Reshaping a nanobody against an ArnR1-like winged helix-turn-helix protein

The surface this nanobody covers is a patchwork of helices, short strands and connecting loops, where small residues sit beside long, charged ones. It belongs to an ArnR1-like winged helix-turn-helix domain-containing protein from the TACK group of archaea. All structures and binding effects here are model predictions, so experiments might show something different.

Target sequence: MVDAMERRTRYDIYSDILETILRKGVSGITRISYGANLPVDRAKRAVAFLAERCLVKEEEYGGTRGYRLTARGGEFLQALKTVKKYLDSGLEE

Starting nanobody, numbered sequentially along the chain: QVQLVESGGGLVQAGGSLRLSCAASGSDISNYDSGWYRQAPGKQRELVAAIFSSGFILYADSVKGRFTLSRDNAKNTVYLQMNSLKPEDTAVYYCNVWSTRSYWGQGTQVTVSS

A model of the two together, with the target as the first chain:
Amino acid sequence: MVDAMERRTRYDIYSDILETILRKGVSGITRISYGANLPVDRAKRAVAFLAERCLVKEEEYGGTRGYRLTARGGEFLQALKTVKKYLDSGLEE
Amino acid sequence: QVQLVESGGGLVQAGGSLRLSCAASGSDISNYDSGWYRQAPGKQRELVAAIFSSGFILYADSVKGRFTLSRDNAKNTVYLQMNSLKPEDTAVYYCNVWSTRSYWGQGTQVTVSS
């Protein structure tokens, strides 16, 4: 259990959630929890926050409820990746 | 109701190229986000490339530089040009368009032989 300790910022967590959703197309809370390495309760709250900001939206798929990125969510994810690139490349090269 | 018909899949040798097409009917594709996903046997479906209605495009890292996503609004069609194909690209490729609802095509098989 890595994120609950000390290593990820809130924005790192959002990035991991959005990447998990985007990679699969549609993801339910359980898959998001696993893919973003978060307890289910934290995944629910983070996804609720992202949905409130219109960065993800709920979608029905085969009788299952899931979440998918909006256009704003895709743009937000790309912005987060860009910021990480600058912060990491200067130190990690 | 939006209906999607994929075409252009097939068998190709490594290093080759294919162009996938997704023809939409029932609504203007320009009002939707669009993209391609793929699923290899025994694996979960994954994003290949997406183009949002804003014009913003995302590619999976594994295909960046080799695949090009484009949209022809006049033909109501989304294209995926796949160059420098690798055996790892073997999968069923699905067209997806979405707004408040999501629509999926039936899938087209791409097989890349080594």
């Amino acid at each position: 259990m890595v994120d609950a300790m000390e290593r990820r910022t809130r924005y790192d967590i959002y990035s991991d959630i959005l990447e998990t959703i985007l990679r699969k197309g549609v993801s339910g809370i359980t898959r998001i929890s696993y893919g973003a390495n978060l307890p289910v309760d934290r995944a629910k709250r983070a996804v609720a926050f992202l949905a409130e900001r219109c960065l993800v939206k709920e979608e029905e798929y085969g009788g299952t409820r899931g979440y998918r990125l909006t256009a704003r969510g895709g743009e937000f994810l790309q912005a987060l990746k860009t910021v990480k690139k600058y912060l990491d490349s200067g130190l990690e090269e | 109701q939006v209906q999607l018909v994929e075409s252009g899949g097939g068998l190709v040798q490594a290093g080759g190229s294919l162009r996938l097409s997704c023809a939409a009917s029932g609504s203007d594709i320009s009002n939707y986000d669009s993209g391609w996903y793929r699923q290899a046997p025994g694996k979960q479906r994954e994003l290949v490339a997406a183009i949002f209605s804003s014009g913003f495009i995302l590619y999976a890292d594994s295909v960046k530089g080799r695949f090009t996503l484009s949209r022809d609004n006049a033909k109501n069609t989304v294209y995926l040009q796949m160059n420098s194909l690798k055996p790892e690209d073997t999968a069923v490729y699905y067209c997806n368009v979405w707004s408040t609802r999501s629509y999926w095509g039936q899938g087209t098989q791409v097989t890349v032989s080594s």

At the outset, the binder's CDR2 lies along a target helix. Binder Phe52 rests on target Thr70, Ala71 and Gly74, binder Phe56 covers target Gly74, Glu75 and Gln78, and binder Ser54 hydrogen-bonds to Glu75. In CDR3, Asn96 and Trp98 meet target Arg68, while framework residues Tyr37 and Leu47 lie against target Leu22, Arg23 and Gly25. Each round makes swaps in the binder and compares the result with the working design, the best one so far.

When p.Phe52Trp is introduced into CDR2, predicted binding improves. The new ring keeps the contacts with target Thr70 and Ala71 and adds a hydrogen bond to the backbone of target Leu69. Tryptophan has a ring NH that phenylalanine lacks, which plausibly outweighs the loss of the bond between binder Ser54 and target Glu75. Trp52 joins the working design.

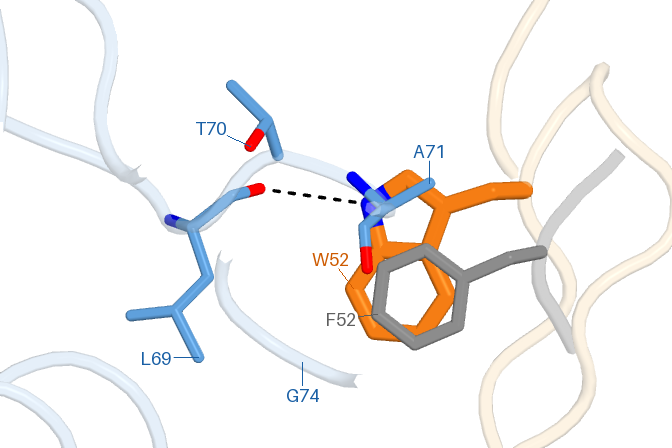
The p.Phe52Trp swap beside target Leu69, Thr70, Ala71 and Gly74, with the old side chain gray, the new one orange and target residues blue. Each close-up shows one of several predicted models, with close polar atoms joined by dashes; some don't hold up in repeat predictions, and the text doesn't count them.

The variant with p.Ser53Thr and p.Thr100Tyr is predicted to bind about as tightly as the working design. Position 53 in CDR2 makes no lasting contact with either side chain, and Tyr100 in CDR3 only grazes target Glu59 and Glu60, as threonine does. Neither swap is kept.

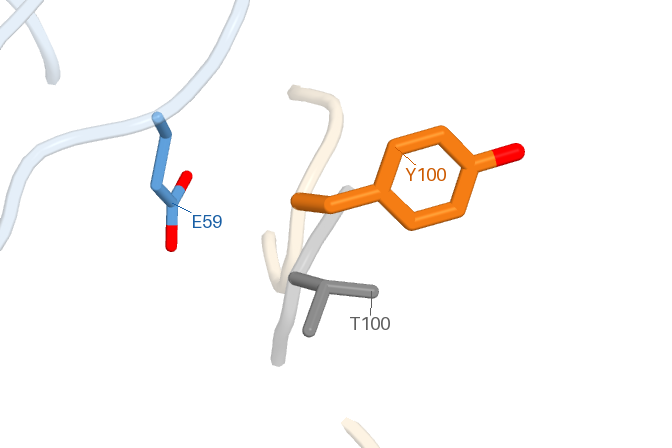
The p.Thr100Tyr swap near target Glu59.

Computed for p.Phe56Arg with p.Ser102Trp: much weaker binding. The variant has no reliable placement on the target. A flexible, charged chain replaces the ring lying on the target helix, and a bulky ring replaces the CDR3 serine that hydrogen-bonds to target Arg68. Either could be responsible, and both are dropped.

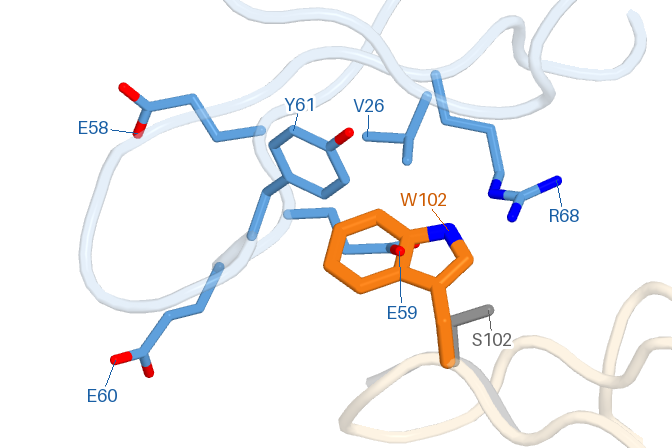
The p.Ser102Trp swap laid onto the earlier pose, among target residues including Val26, Glu59, Tyr61 and Arg68.

The variant with p.Asn96Gln and p.Ser99Ala is expected to bind about as well as the working design. The longer amide at 96 still hydrogen-bonds to target Arg68. Position 99 loses its backbone bond to target Lys57, while binder Trp98 and Ser102 gain bonds to target Glu59. The changes seem to cancel, and the working design stands.

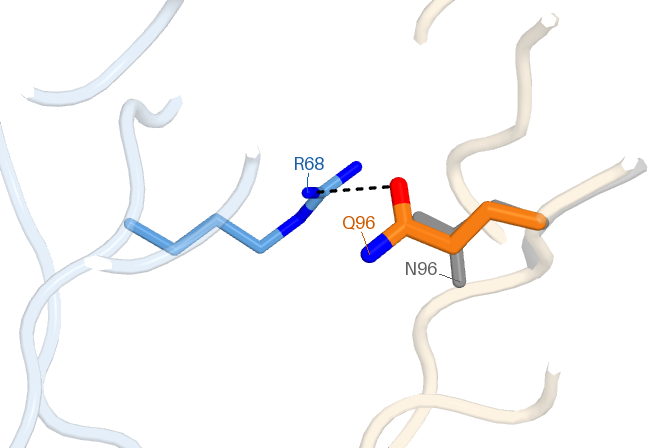
The p.Asn96Gln swap beside target Arg68.

Should the binder carry p.Ser54Asn and p.Thr100Tyr, its predicted affinity holds steady. Asn54 brushes target Glu75 as well as Ala71, and Tyr100 skims target Glu59. Binder Tyr37 and Trp52 pick up contacts elsewhere, but these bring no evident benefit, and the swaps are set aside.

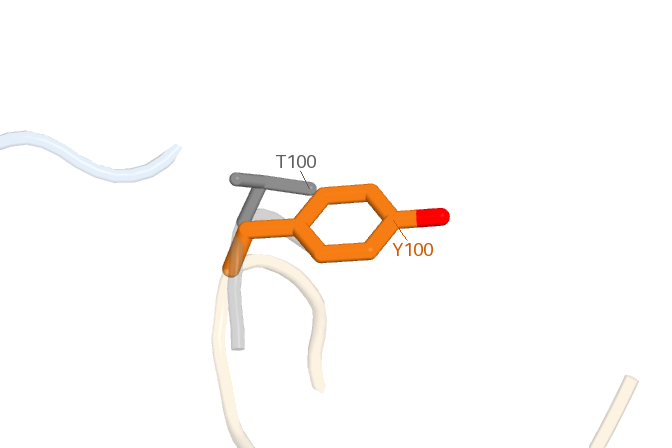
The p.Thr100Tyr swap, with no target residue close enough to draw.

When p.Ser54Tyr and p.Ser102Trp are introduced, predicted binding weakens. No dependable complex emerges. Both swaps put large rings in place of serines, one near target Ala71 and one bonded to target Arg68. Trp102 has now appeared twice in variants that fare worse, which suggests crowding there, though it is never tested alone. Neither swap stays.

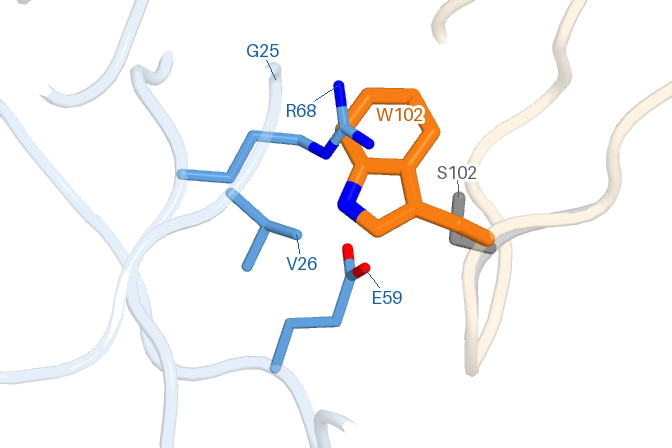
The p.Ser102Trp swap laid onto the earlier pose, beside target Gly25, Val26, Glu59 and Arg68.

The variant with p.Ser54Gly and p.Thr100Ser binds, by prediction, about as tightly as the working design. The smaller residues give up faint contacts with target Ala71, Glu59 and Glu60, which apparently contribute little in this pose. The working design is unchanged.

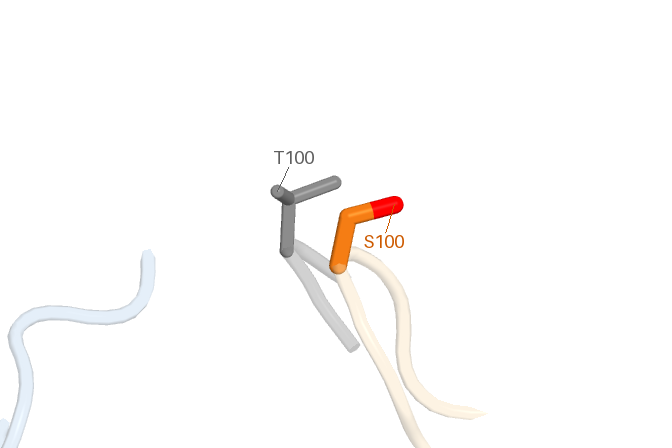
The p.Thr100Ser swap, with no target residue within drawing range.

Computed for p.Trp52Tyr, p.Trp98Glu and p.Thr100Ser: much weaker binding. The binder's position becomes uncertain. Tyrosine at 52 lacks the ring NH suited to the backbone of target Leu69, and glutamate at 98 removes the nonpolar surface resting on target Arg68, despite offering an opposite charge. Ser100 was tolerated in the previous round, so suspicion falls on the other two. All are discarded.

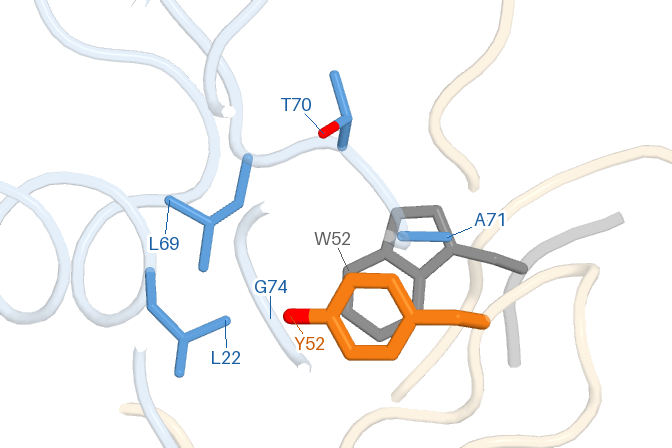
The p.Trp52Tyr swap beside target Leu22, Leu69, Thr70, Ala71 and Gly74.

The variant with p.Asp28Thr, p.Trp52Phe and p.Trp98Tyr is expected to bind far less tightly than the working design. It finds no convincing pose. Asp28 in CDR1 has no stable contact to lose, whereas the other swaps shrink the rings against target Thr70 and Arg68. Phe52 supports a pose in the starting design, so that reversal is unlikely to be the whole explanation. The variant is dropped.

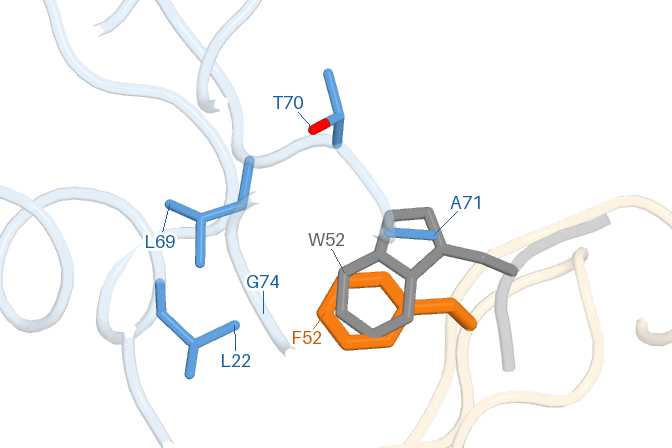
The p.Trp52Phe swap beside target Leu22, Leu69, Thr70, Ala71 and Gly74.

Should the binder carry p.Thr100Tyr alone, its predicted affinity stays about the same. The ring trades threonine's glancing contacts with target Glu59 and Glu60 for an equally faint one with target Lys57. It finds no surface to settle on in this pose and is not kept.

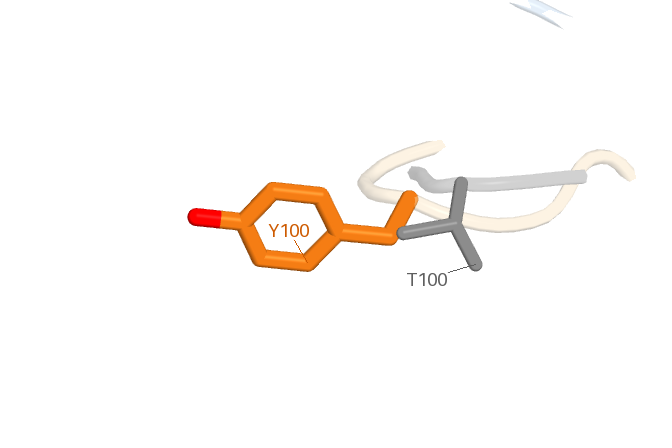
The p.Thr100Tyr swap, with no target residue near enough to show.

When p.Phe56Ser and p.Leu58Asp are introduced, predicted binding weakens sharply. The complex can no longer be modelled with confidence. In the working design these CDR2 residues together cover target Leu22, Gly74, Glu75 and Gln78. Small polar replacements probably leave that patch bare, and aspartate brings a negative charge toward Glu75. Both are rejected.

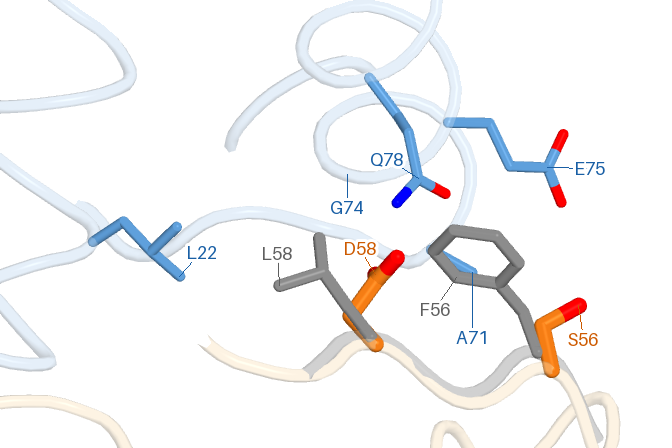
The p.Phe56Ser and p.Leu58Asp swaps laid onto the earlier pose, beside target Leu22, Ala71, Gly74, Glu75 and Gln78.

The variant with p.Phe56Asn, p.Ser99Tyr and p.Ser102Gln is predicted to bind far less tightly than the working design. No trustworthy pose remains. The ring over the target helix is gone again, and larger residues replace the serines bonded to target Lys57 and Arg68. Losing Phe56 is a recurring suspect, but always in company. None of these swaps is kept.

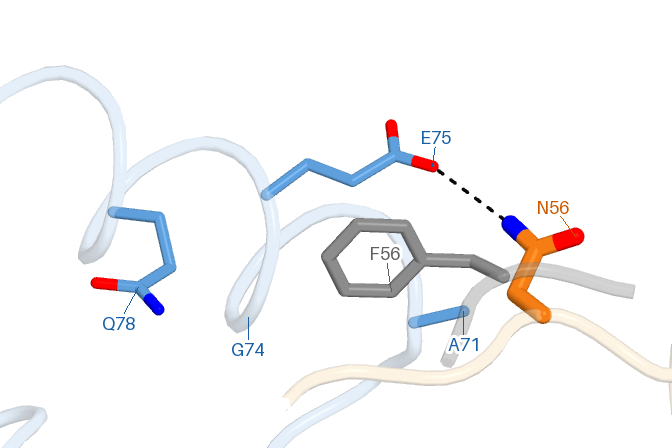
The p.Phe56Asn swap beside target Ala71, Gly74, Glu75 and Gln78.

Computed for p.Ser53Thr, p.Trp98Leu and p.Thr100Tyr: much tighter binding. The binder shifts on the target. Leu98 nestles against target Gly25 and hydrogen-bonds through its backbone to target Arg68. Tyr100 now lies against target Val26, Glu59, Tyr61, Thr64, Arg65 and Gly66, with a backbone bond to Glu59. Binder Asp33 gains a salt bridge to Arg68, while binder Asn96 loses its bond there. Thr53 remains out of contact.

Thr53 and Tyr100 together made no difference earlier, so p.Trp98Leu is what tips the balance in their presence. The smaller leucine probably lets CDR3 settle where the tyrosine can reach the target's strands, although leucine without these partners is untested. All three swaps enter the working design.

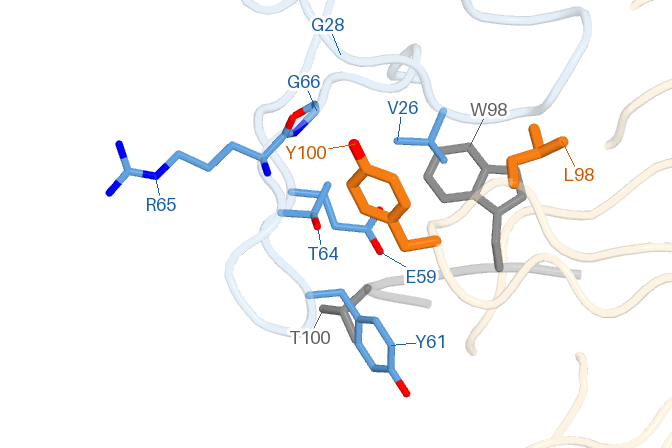
The p.Trp98Leu and p.Thr100Tyr swaps, with the old binder laid onto the new pose, among target residues including Val26, Glu59, Tyr61 and Arg65.

The variant with p.Leu98Ile, p.Ser99Gly and p.Tyr100Phe is expected to bind far less tightly than the new working design. Modest as the swaps look, the pose becomes unreliable. Isoleucine branches closer to the backbone beside target Gly25, glycine loosens the loop, and phenylalanine removes the hydroxyl from the ring lying against the target's strands. Their effects cannot be separated, and all are dropped.

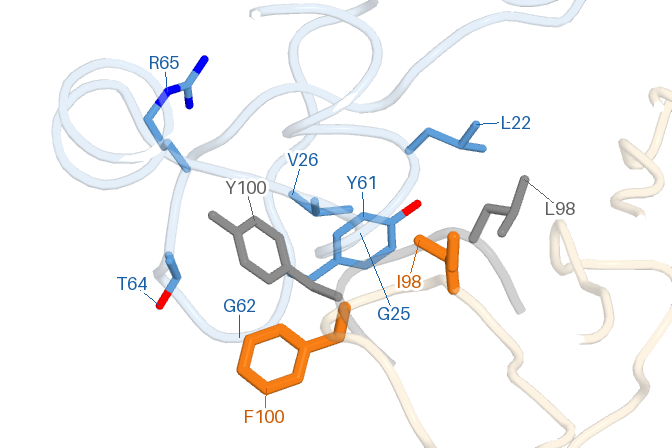
The p.Leu98Ile and p.Tyr100Phe swaps among target residues including Gly25, Val26, Tyr61 and Arg65.

Should the binder carry p.Ser54Tyr, p.Phe56Pro and p.Tyr100Asn, its predicted affinity falls steeply. No credible complex is found. Asparagine is too small to cover what Tyr100 covers, proline removes the ring from target Gly74 and Glu75 while constraining the backbone, and Tyr54 adds bulk near target Ala71. Any of these could matter, and the working design stands.

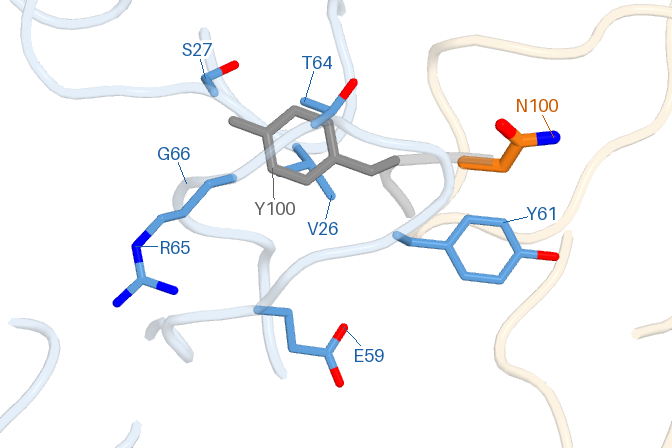
The p.Tyr100Asn swap among target residues including Val26, Glu59, Tyr61 and Arg65.

When p.Asp28Thr and p.Ile29Leu are introduced into CDR1, predicted binding improves. Neither position holds a lasting contact before or after, though binder Tyr37 gains a hydrogen bond to the backbone of target Gly25. The effect may be indirect, and the contacts do not explain how it arises. Both swaps are kept.

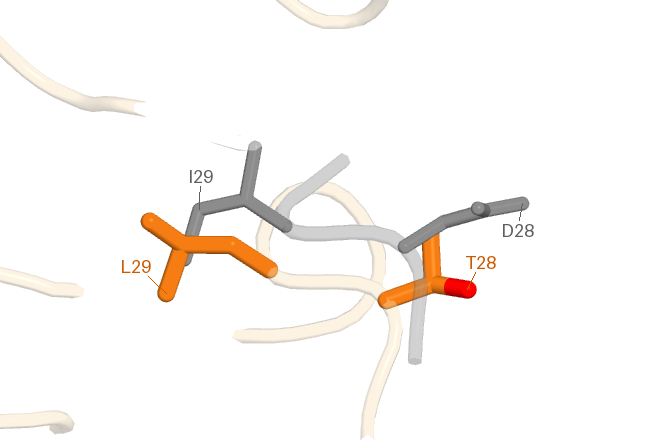
The p.Asp28Thr and p.Ile29Leu swaps, with no target residue close enough to draw.

This working design is the best overall. It carries p.Asp28Thr, p.Ile29Leu, p.Phe52Trp, p.Ser53Thr, p.Trp98Leu and p.Thr100Tyr, has a confidently modelled interface, and is predicted to bind far more tightly than the start.

Final sequence: QVQLVESGGGLVQAGGSLRLSCAASGSTLSNYDSGWYRQAPGKQRELVAAIWTSGFILYADSVKGRFTLSRDNAKNTVYLQMNSLKPEDTAVYYCNVLSYRSYWGQGTQVTVSS

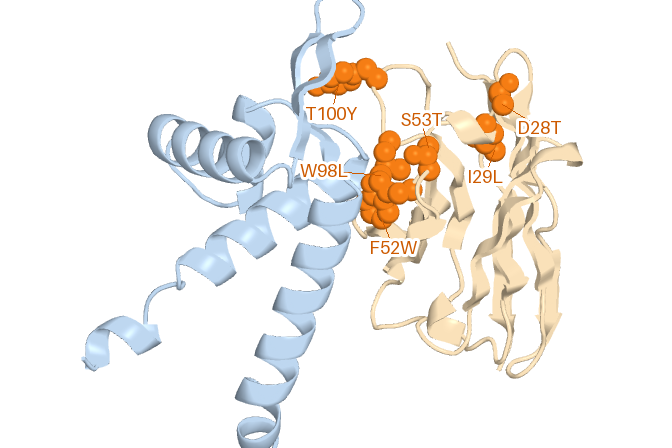
The whole final complex, with the target pale blue, the binder pale orange and side chains that differ from the start as orange spheres.

The predictions favor a binder that covers the target's helix with large nonpolar side chains. That means tryptophan at binder position 52, bonding to the backbone of target Leu69 and Thr70, with Phe56 over target Gly74 and Glu75 and Leu58 against target Gln78. In CDR3 they favor leucine at 98 against target Gly25, paired with tyrosine at 100 across the strands from target Glu59 to Gly66. The binder's acidic Asp33 complements target Arg68, and its Tyr37 hydroxyl suits the backbone of target Leu22 and Gly25.

Binder position 53 accepts serine or threonine, and 54 tolerates small residues. The predictions discourage replacing Phe56 or Leu58 with polar residues, putting bulky rings at 54 or 102, and disturbing the Leu98 to Tyr100 stretch even conservatively, though these cautions all come from swaps made in combination.